The target was the UPF0102 protein KC933_25315 from Myxococcia.

Target sequence: MPSPTQTFGYAQEMVAEDHLIRAGYHIIERNWRAAGAEIDRVAWDGEILCFVEVRARSRRDYGRPEETVGRAKQRHVVRAATAFLMAFAPGALPMVRFDVVSVQPTPDGEWAVSLFKDAFDAGH

Starting binder sequence: MEERFRTLVRLGRGLARESERSNPELAEELRFHADRLERLVDEGAPPEVLERAEEEALEYVRAALRSQ

In silico complex, binder last:
């Protein structure tokens, strides 16, 4: 049984995943680890292979502008994604994208979920 | 067809930035091959040329992943 903190993190990840599925994504991996980093979700959005970071915001952040994923984290995610591609698609690389899903509780006790397609680029 | 090569260019540059401190020689190779592949794509090089450049770039990508 997950701890209360792990249960809270699971809830946010499941909310994000449900949002992705409703947006038409096909999830193929969860919490994939390689090369010293972790990818929260790997999913197809049509023919684009997406590496998705789930960001949980606190209620204290309600209404604030979204913070971007930091450059160090971006580099680690890119490295893990490259390792995934070498293991999964060694012959022909698909089109890839790095997406962010932001999950924030609302005053009503619900979840506000935002999907940011192409939130950062591998080459920067 | 072009998109897969541009995907590799972006990944190679990302790994080069990650490798700059730990393995500057590998970072230089990654950048060189990414830059060359991008130029060849932009110029509309024949598929055979693009595929050779792609394979050469992949050699260094694989090396970077093993160095961790």
């Amino acid at each position: 049984m997950p701890s209360p903190t792990q249960t809270f993190g699971y809830a946010q990840e499941m909310v994000a995943e449900d949002h992705l599925i409703r947006a038409g994504y096909h999830i193929i991996e969860r919490n994939w680890r390689a090369a010293g980093a972790e990818i929260d979700r790997v999913a197809w959005d049509g023919e684009i292979l997406c590496f998705v970071e789930v960001r949980a915001r606190s209620r204290r952040d309600y209404g604030r502008p979204e913070e971007t994923v930091g450059r160090a984290k971006q580099r680690h995610v890119v490295r893990a994604a490259t390792a995934f591609l070498m293991a999964f698609a060694p012959g022909a690389l698909p089109m890839v994208r790095f997406d962010v899903v932001s999950v924030q509780p609302t005053p009503d006790g619900e979840w506000a979920v935002s999907l940011f397609k192409d939130a950062f680029d591998a080459g920067h | 067809m072009e998109e897969r090569f541009r995907t590799l260019v972006r990944l190679g540059r990302g790994l080069a930035r990650e490798s700059e401190r730990s393995n500057p020689e590998l970072a230089e190779e990654l950048r060189f091959h990414a830059d060359r592949l991008e130029r060849l794509v932009d110029e509309g090089a024949p598929p055979e040329v693009l595929e050779r450049a792609e394979e050469e770039a992949l050699e260094y990508v694989r090396a970077a992943l093993r160095s961790q």

All structures and outcomes below were computed, and none was checked by experiment.

## Mutant 1: position 65

The first mutant had isoleucine in place of Leu65, which lay in the binder's third helix and packed against the target's Thr82, Ala83 and Met86. The mutation was predicted to be damaging, and no reliable binding mode emerged. Isoleucine is as hydrophobic as leucine but branches closer to the backbone, so shape probably mattered here.

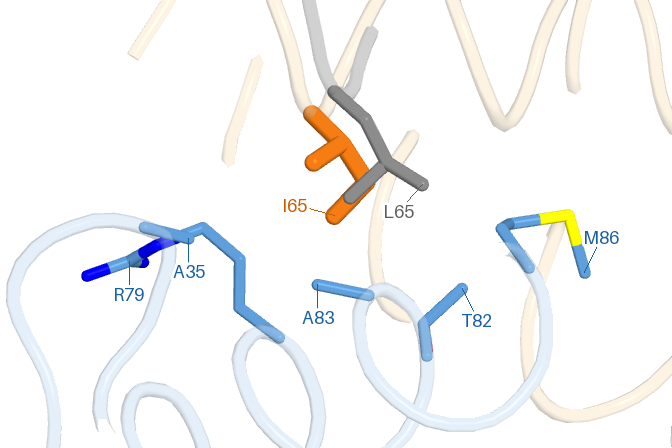
Isoleucine in place of Leu65 near target Arg79, Thr82, Ala83 and Met86, with the old side chain gray, the new one orange and target residues blue. Here and below, any dashes link polar atoms that lie close in one sampled model; only those that persist from model to model count as bonds in the text.

## Mutant 2: position 58

Lysine went in place of Leu58, another third-helix residue that rested on target Met86. The modelled interaction got weaker, and the binder's placement became uncertain. A charged side chain was probably a poor partner for the nonpolar methionine.

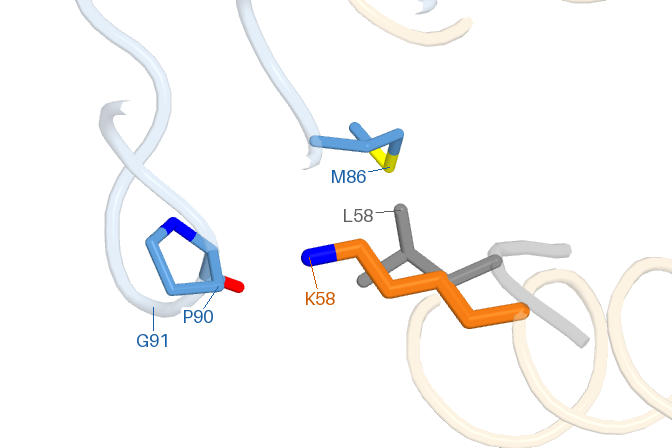
Lysine in place of Leu58, overlaid on the earlier pose, with target Met86, Pro90 and Gly91.

## Mutant 3: position 7

In the binder's first helix, isoleucine was put in place of Thr7, which hydrogen-bonded to the backbone of target Pro94 and touched Val96. This mutant was predicted to bind more weakly and had no dependable pose. Isoleucine shares threonine's branching but lacks its hydroxyl, which suggests that the hydrogen bond was valuable.

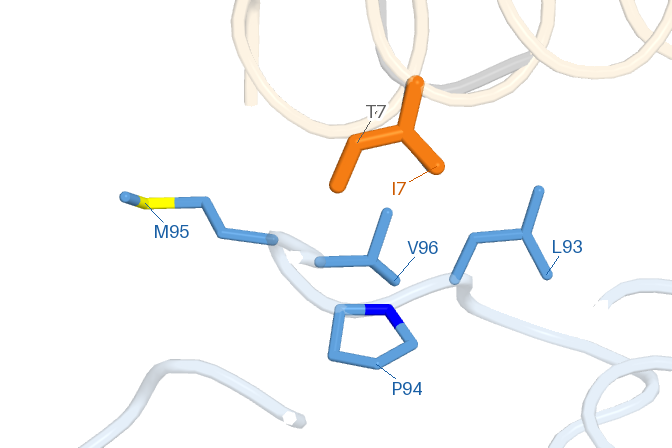
Isoleucine in place of Thr7, overlaid on the earlier pose, with target Leu93 through Val96.

## Mutant 4: position 17

This mutant carried tyrosine in place of Arg17, a first-helix residue hydrogen-bonded to the backbone of target Gly123. The swap was predicted to be tolerated, with no clear gain, and was not kept. Tyrosine lay against target Arg75 instead, perhaps making up for the lost bond.

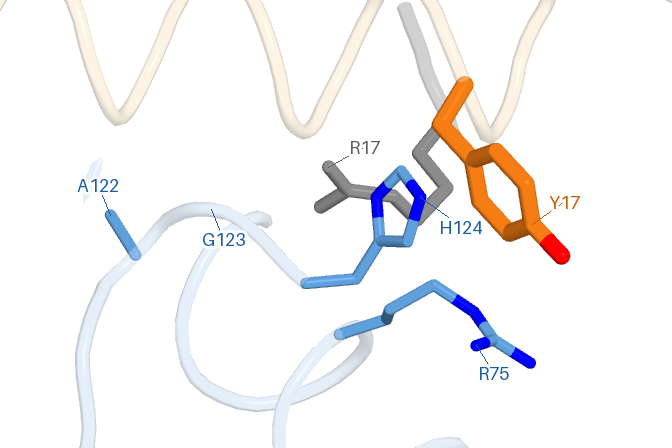
Tyrosine in place of Arg17, with target Arg75, Ala122, Gly123 and His124.

## Mutant 5: position 65

Glycine in place of Leu65 removed the side chain that covered target Thr82, Ala83 and Met86. Weaker binding was predicted, and the complex could not be modelled with confidence. Glycine offers almost nothing to pack with, and its flexibility may also have loosened the helix.

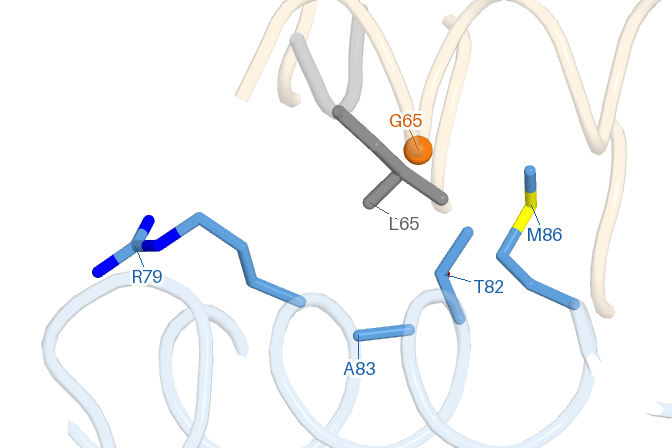
Glycine in place of Leu65, with target Arg79, Thr82, Ala83 and Met86.

## Mutant 6: position 17

Next came leucine in place of Arg17, the binder's link to the backbone of target Gly123. The modelled interaction got much stronger, and this mutant replaced the starting sequence as the working design.

Leucine packed against target Gly123 and His124. Elsewhere, binder Leu11 gained contact with target Thr82, and binder Glu18 with target Arg75. A compact nonpolar side chain may have let the first helix settle more closely than arginine or tyrosine allowed.

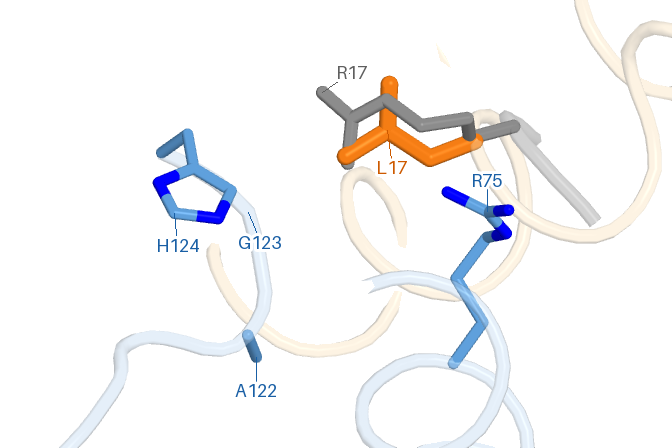
Leucine in place of Arg17, with target Arg75, Ala122, Gly123 and His124.

## Mutant 7: positions 18 and 52

Two mutations came together: aspartate in place of Glu18 and glutamate in place of Arg52. Glu18, in the first helix, lay against target Arg75 and Arg79 and formed a salt bridge with the latter. Arg52, in the third helix, made no lasting contact. The pair was predicted to be advantageous, and both entered the working design.

Asp18 kept the salt bridge and the Arg75 contact, while Glu52 stayed clear of the target. The shorter acid may have held the bridge more firmly, or the added negative charge may have suited this arginine-bearing face. Neither mutation was tested alone, so neither could be given the credit.

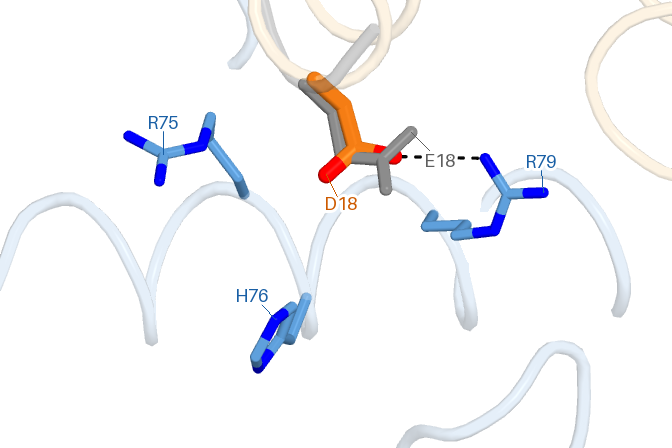
Aspartate in place of Glu18, with target Arg75, His76 and Arg79.

## Mutant 8: position 62

Tyrosine was introduced in place of Arg62, a third-helix residue with no persistent target contact. The mutation was predicted to be severely damaging and left the binding mode unresolved. The contacts did not explain this, although an effect on the binder's own fold was possible.

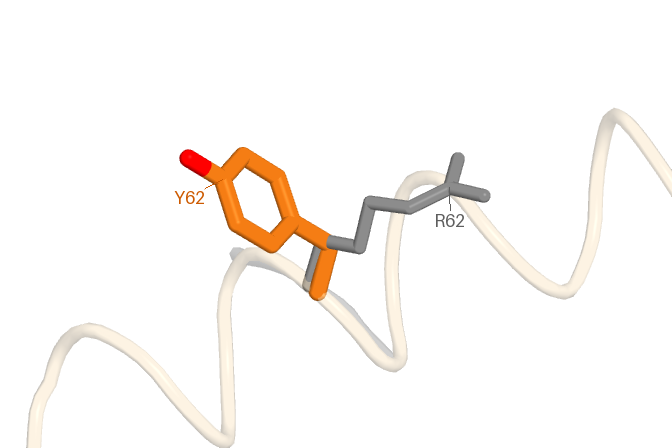
Tyrosine in place of Arg62, overlaid on the earlier pose, with no target residue near enough to draw.

## Mutant 9: position 65

Isoleucine in place of Leu65 was tried again, now in the working design, where leucine still touched target Thr82, Ala83 and Met86. The modelled interaction got much weaker.

This time the contacts could be read. Isoleucine met target Arg79, Thr82 and Ala83 but no longer Met86, and binder Ala64 lost its backbone hydrogen bond to Arg79. The different branching apparently shifted how the end of the helix sat.

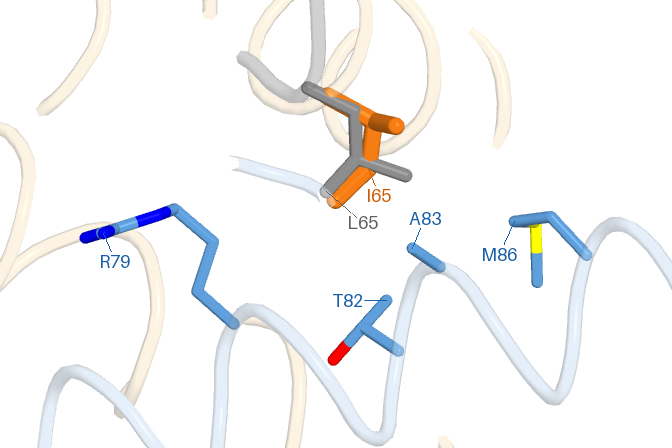
Isoleucine in place of Leu65 in the working design, with target Arg79, Thr82, Ala83 and Met86.

## Mutant 10: position 65

Methionine in place of Leu65 offered an unbranched chain to the same patch of target Thr82, Ala83 and Met86. This mutant was predicted to bind far more weakly, without a trustworthy pose. As with isoleucine, hydrophobicity alone seemed insufficient, and the longer, more flexible chain probably failed to reproduce leucine's fit.

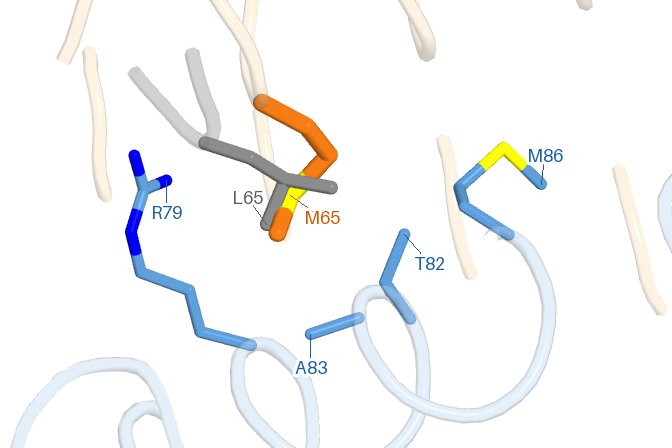
Methionine in place of Leu65, with target Arg79, Thr82, Ala83 and Met86.

## Mutant 11: position 65

Glutamate in place of Leu65 brought a charge to the residue facing target Thr82, Ala83 and Met86. Predicted binding fell sharply, and no convincing complex was found. Besides lacking leucine's shape, the carboxylate would probably have had to shed water against a largely nonpolar surface.

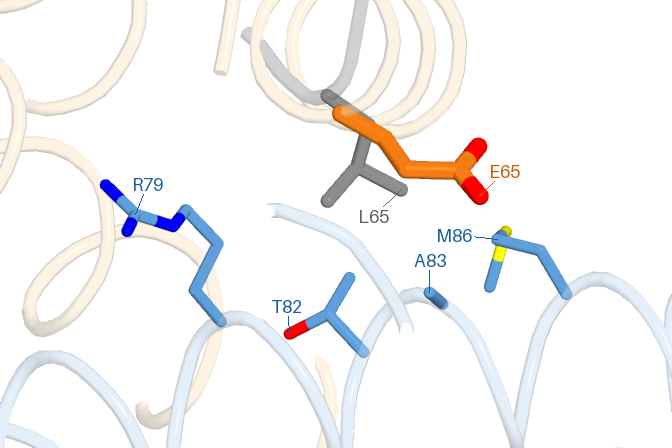
Glutamate in place of Leu65, with target Arg79, Thr82, Ala83 and Met86.

## Mutant 12: position 11

Proline was put in place of Leu11, which reached from the middle of the first helix to target Thr82 and Leu85. It was predicted to be highly damaging, and the binder could not be placed reliably. Proline lacks the amide hydrogen needed within a helix, so it probably distorted the backbone as well as removing leucine's packing.

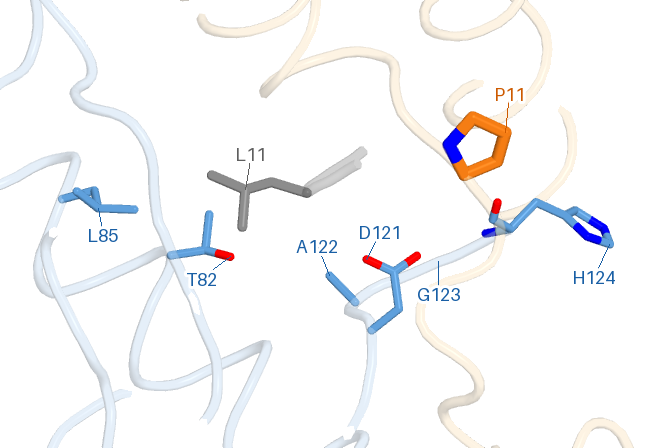
Proline in place of Leu11, overlaid on the earlier pose, with target Thr82, Leu85 and Asp121 through His124.

## Mutant 13: position 17

This mutant had glutamate in place of Leu17, which in the working design only grazed target Arg75 and Ala122. The modelled interaction got weaker.

Glutamate nevertheless formed a salt bridge with target Arg71. Binder Asp18 gained another with target Arg75, and binder Arg13 came to rest on target Gly123. Exposed salt bridges often contribute little because water competes for the charges, and these apparently did not make up for losing a compact nonpolar residue.

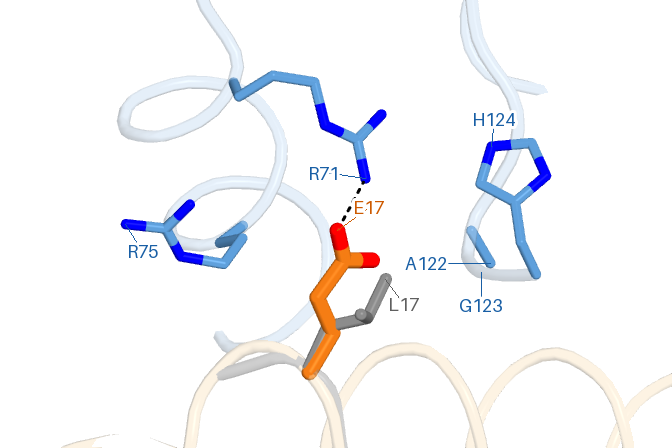
Glutamate in place of Leu17, with target Arg71, Arg75, Ala122, Gly123 and His124.

## Mutant 14: position 15

Aspartate went in place of Leu15, a first-helix residue packed against target Arg79 and Thr82. Much weaker binding was predicted, with no well-defined pose. An acid beside an arginine can look attractive, but leucine was probably using the nonpolar stem of that side chain, which aspartate would cover poorly.

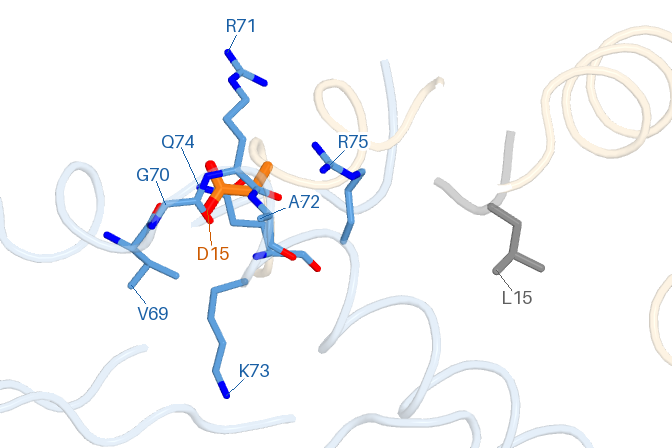
Aspartate in place of Leu15, overlaid on the earlier pose, with target Val69 through Arg75.

## Mutant 15: position 15

Arginine in place of Leu15 presented the opposite charge to target Arg79 and Thr82. This too was predicted to be very damaging, and the pose was again uncertain. Repulsion from Arg79 may have contributed, but since both charges fared badly, lost hydrophobic packing was the likelier common cause.

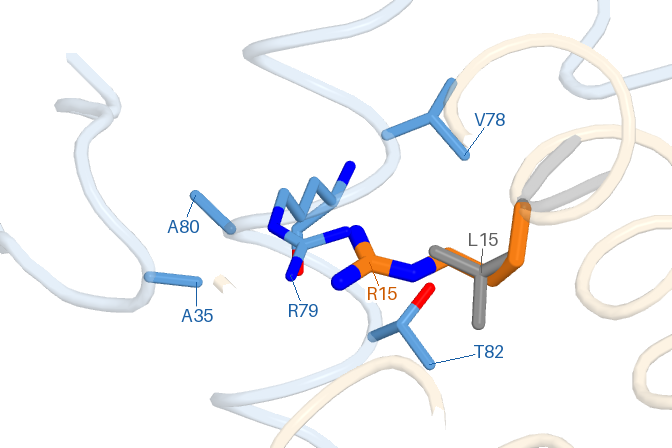
Arginine in place of Leu15, overlaid on the earlier pose, with target Val78, Arg79 and Thr82.

## Mutant 16: positions 18 and 68

Tryptophan in place of Asp18 was combined with serine in place of Gln68. Asp18 touched target Arg75 and formed the salt bridge with Arg79, while Gln68, at the binder's C-terminus, leaned on that same Arg79. The double mutant was predicted to bind far more weakly and gave no credible binding mode.

Tryptophan is bulky and cannot form a salt bridge, and serine has less reach than glutamine. Both mutations could have disturbed the hold on Arg79, and their effects could not be separated.

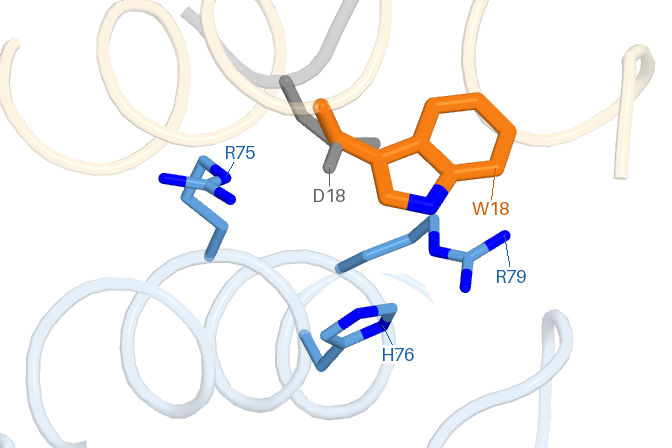
Tryptophan in place of Asp18, with target Arg75, His76 and Arg79.

## Mutant 17: position 3

Near the start of the first helix, isoleucine was put in place of Glu3, which lay against target Met95. The modelled interaction got much stronger, and the mutation joined the working design.

Isoleucine packed on target Pro94 as well as Met95. Binder Arg4 gained contact with target Ala92, and binder Leu17 met target Gly123 again. A hydrophobic side chain probably suited this nonpolar loop better than a carboxylate and helped seat the whole helix.

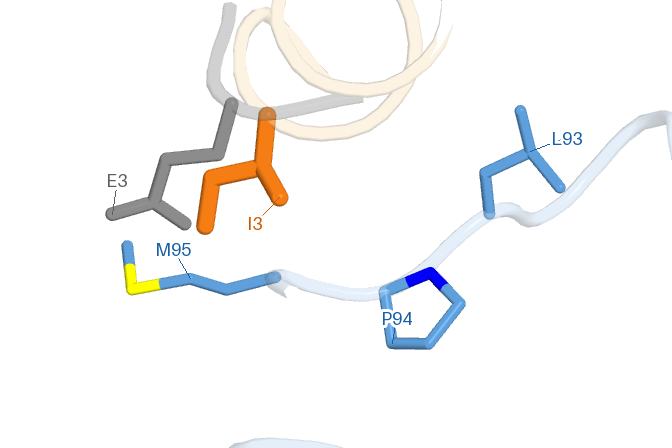
Isoleucine in place of Glu3, with target Leu93, Pro94 and Met95.

## The final design and the target's preferences

Mutant 17 was the best design overall, with a confidently modelled interface and much tighter predicted binding than the starting sequence. It carried isoleucine in place of Glu3, leucine in place of Arg17, aspartate in place of Glu18 and glutamate in place of Arg52.

Final binder sequence: MEIRFRTLVRLGRGLALDSERSNPELAEELRFHADRLERLVDEGAPPEVLEEAEEEALEYVRAALRSQ

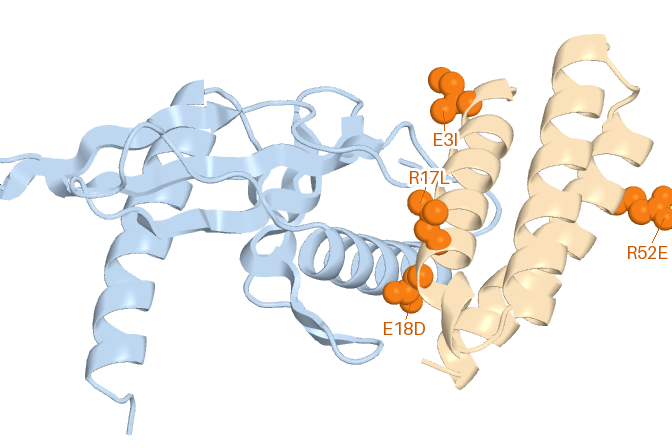
The whole final complex, with the target pale blue, the binder pale orange and the side chains that differ from the start as orange spheres.

The predictions favored nonpolar packing from two binder helices. On the first, Ile3 and Leu8 covered the target loop from Leu93 to Met95, Leu11 and Leu15 met the target helix at Arg79, Thr82 and Leu85, and Leu17 lay against target Gly123 and His124. On the third, Leu58, Val61 and Leu65 gathered around target Met86. Position 65 appeared to need leucine's particular shape, since even isoleucine and methionine were predicted to be damaging.

The favored polar residues had specific partners. Binder Thr7 supplied a hydroxyl to the backbone of target Pro94, and an acid at binder position 18 paired with target Arg79. Binder Arg10, which was never mutated, bonded to target Asp121 and the backbone of Val96.

The predictions argued against charges at binder positions 15, 17, 58 and 65, glutamate at 3, proline at 11 and loss of the hydroxyl at 7. They also disfavored tyrosine at 62, although that position lay outside the contacts. Overall, they favored well-fitted hydrophobic side chains on the target's nonpolar patches, with the existing polar anchors at binder positions 7, 10 and 18 preserved.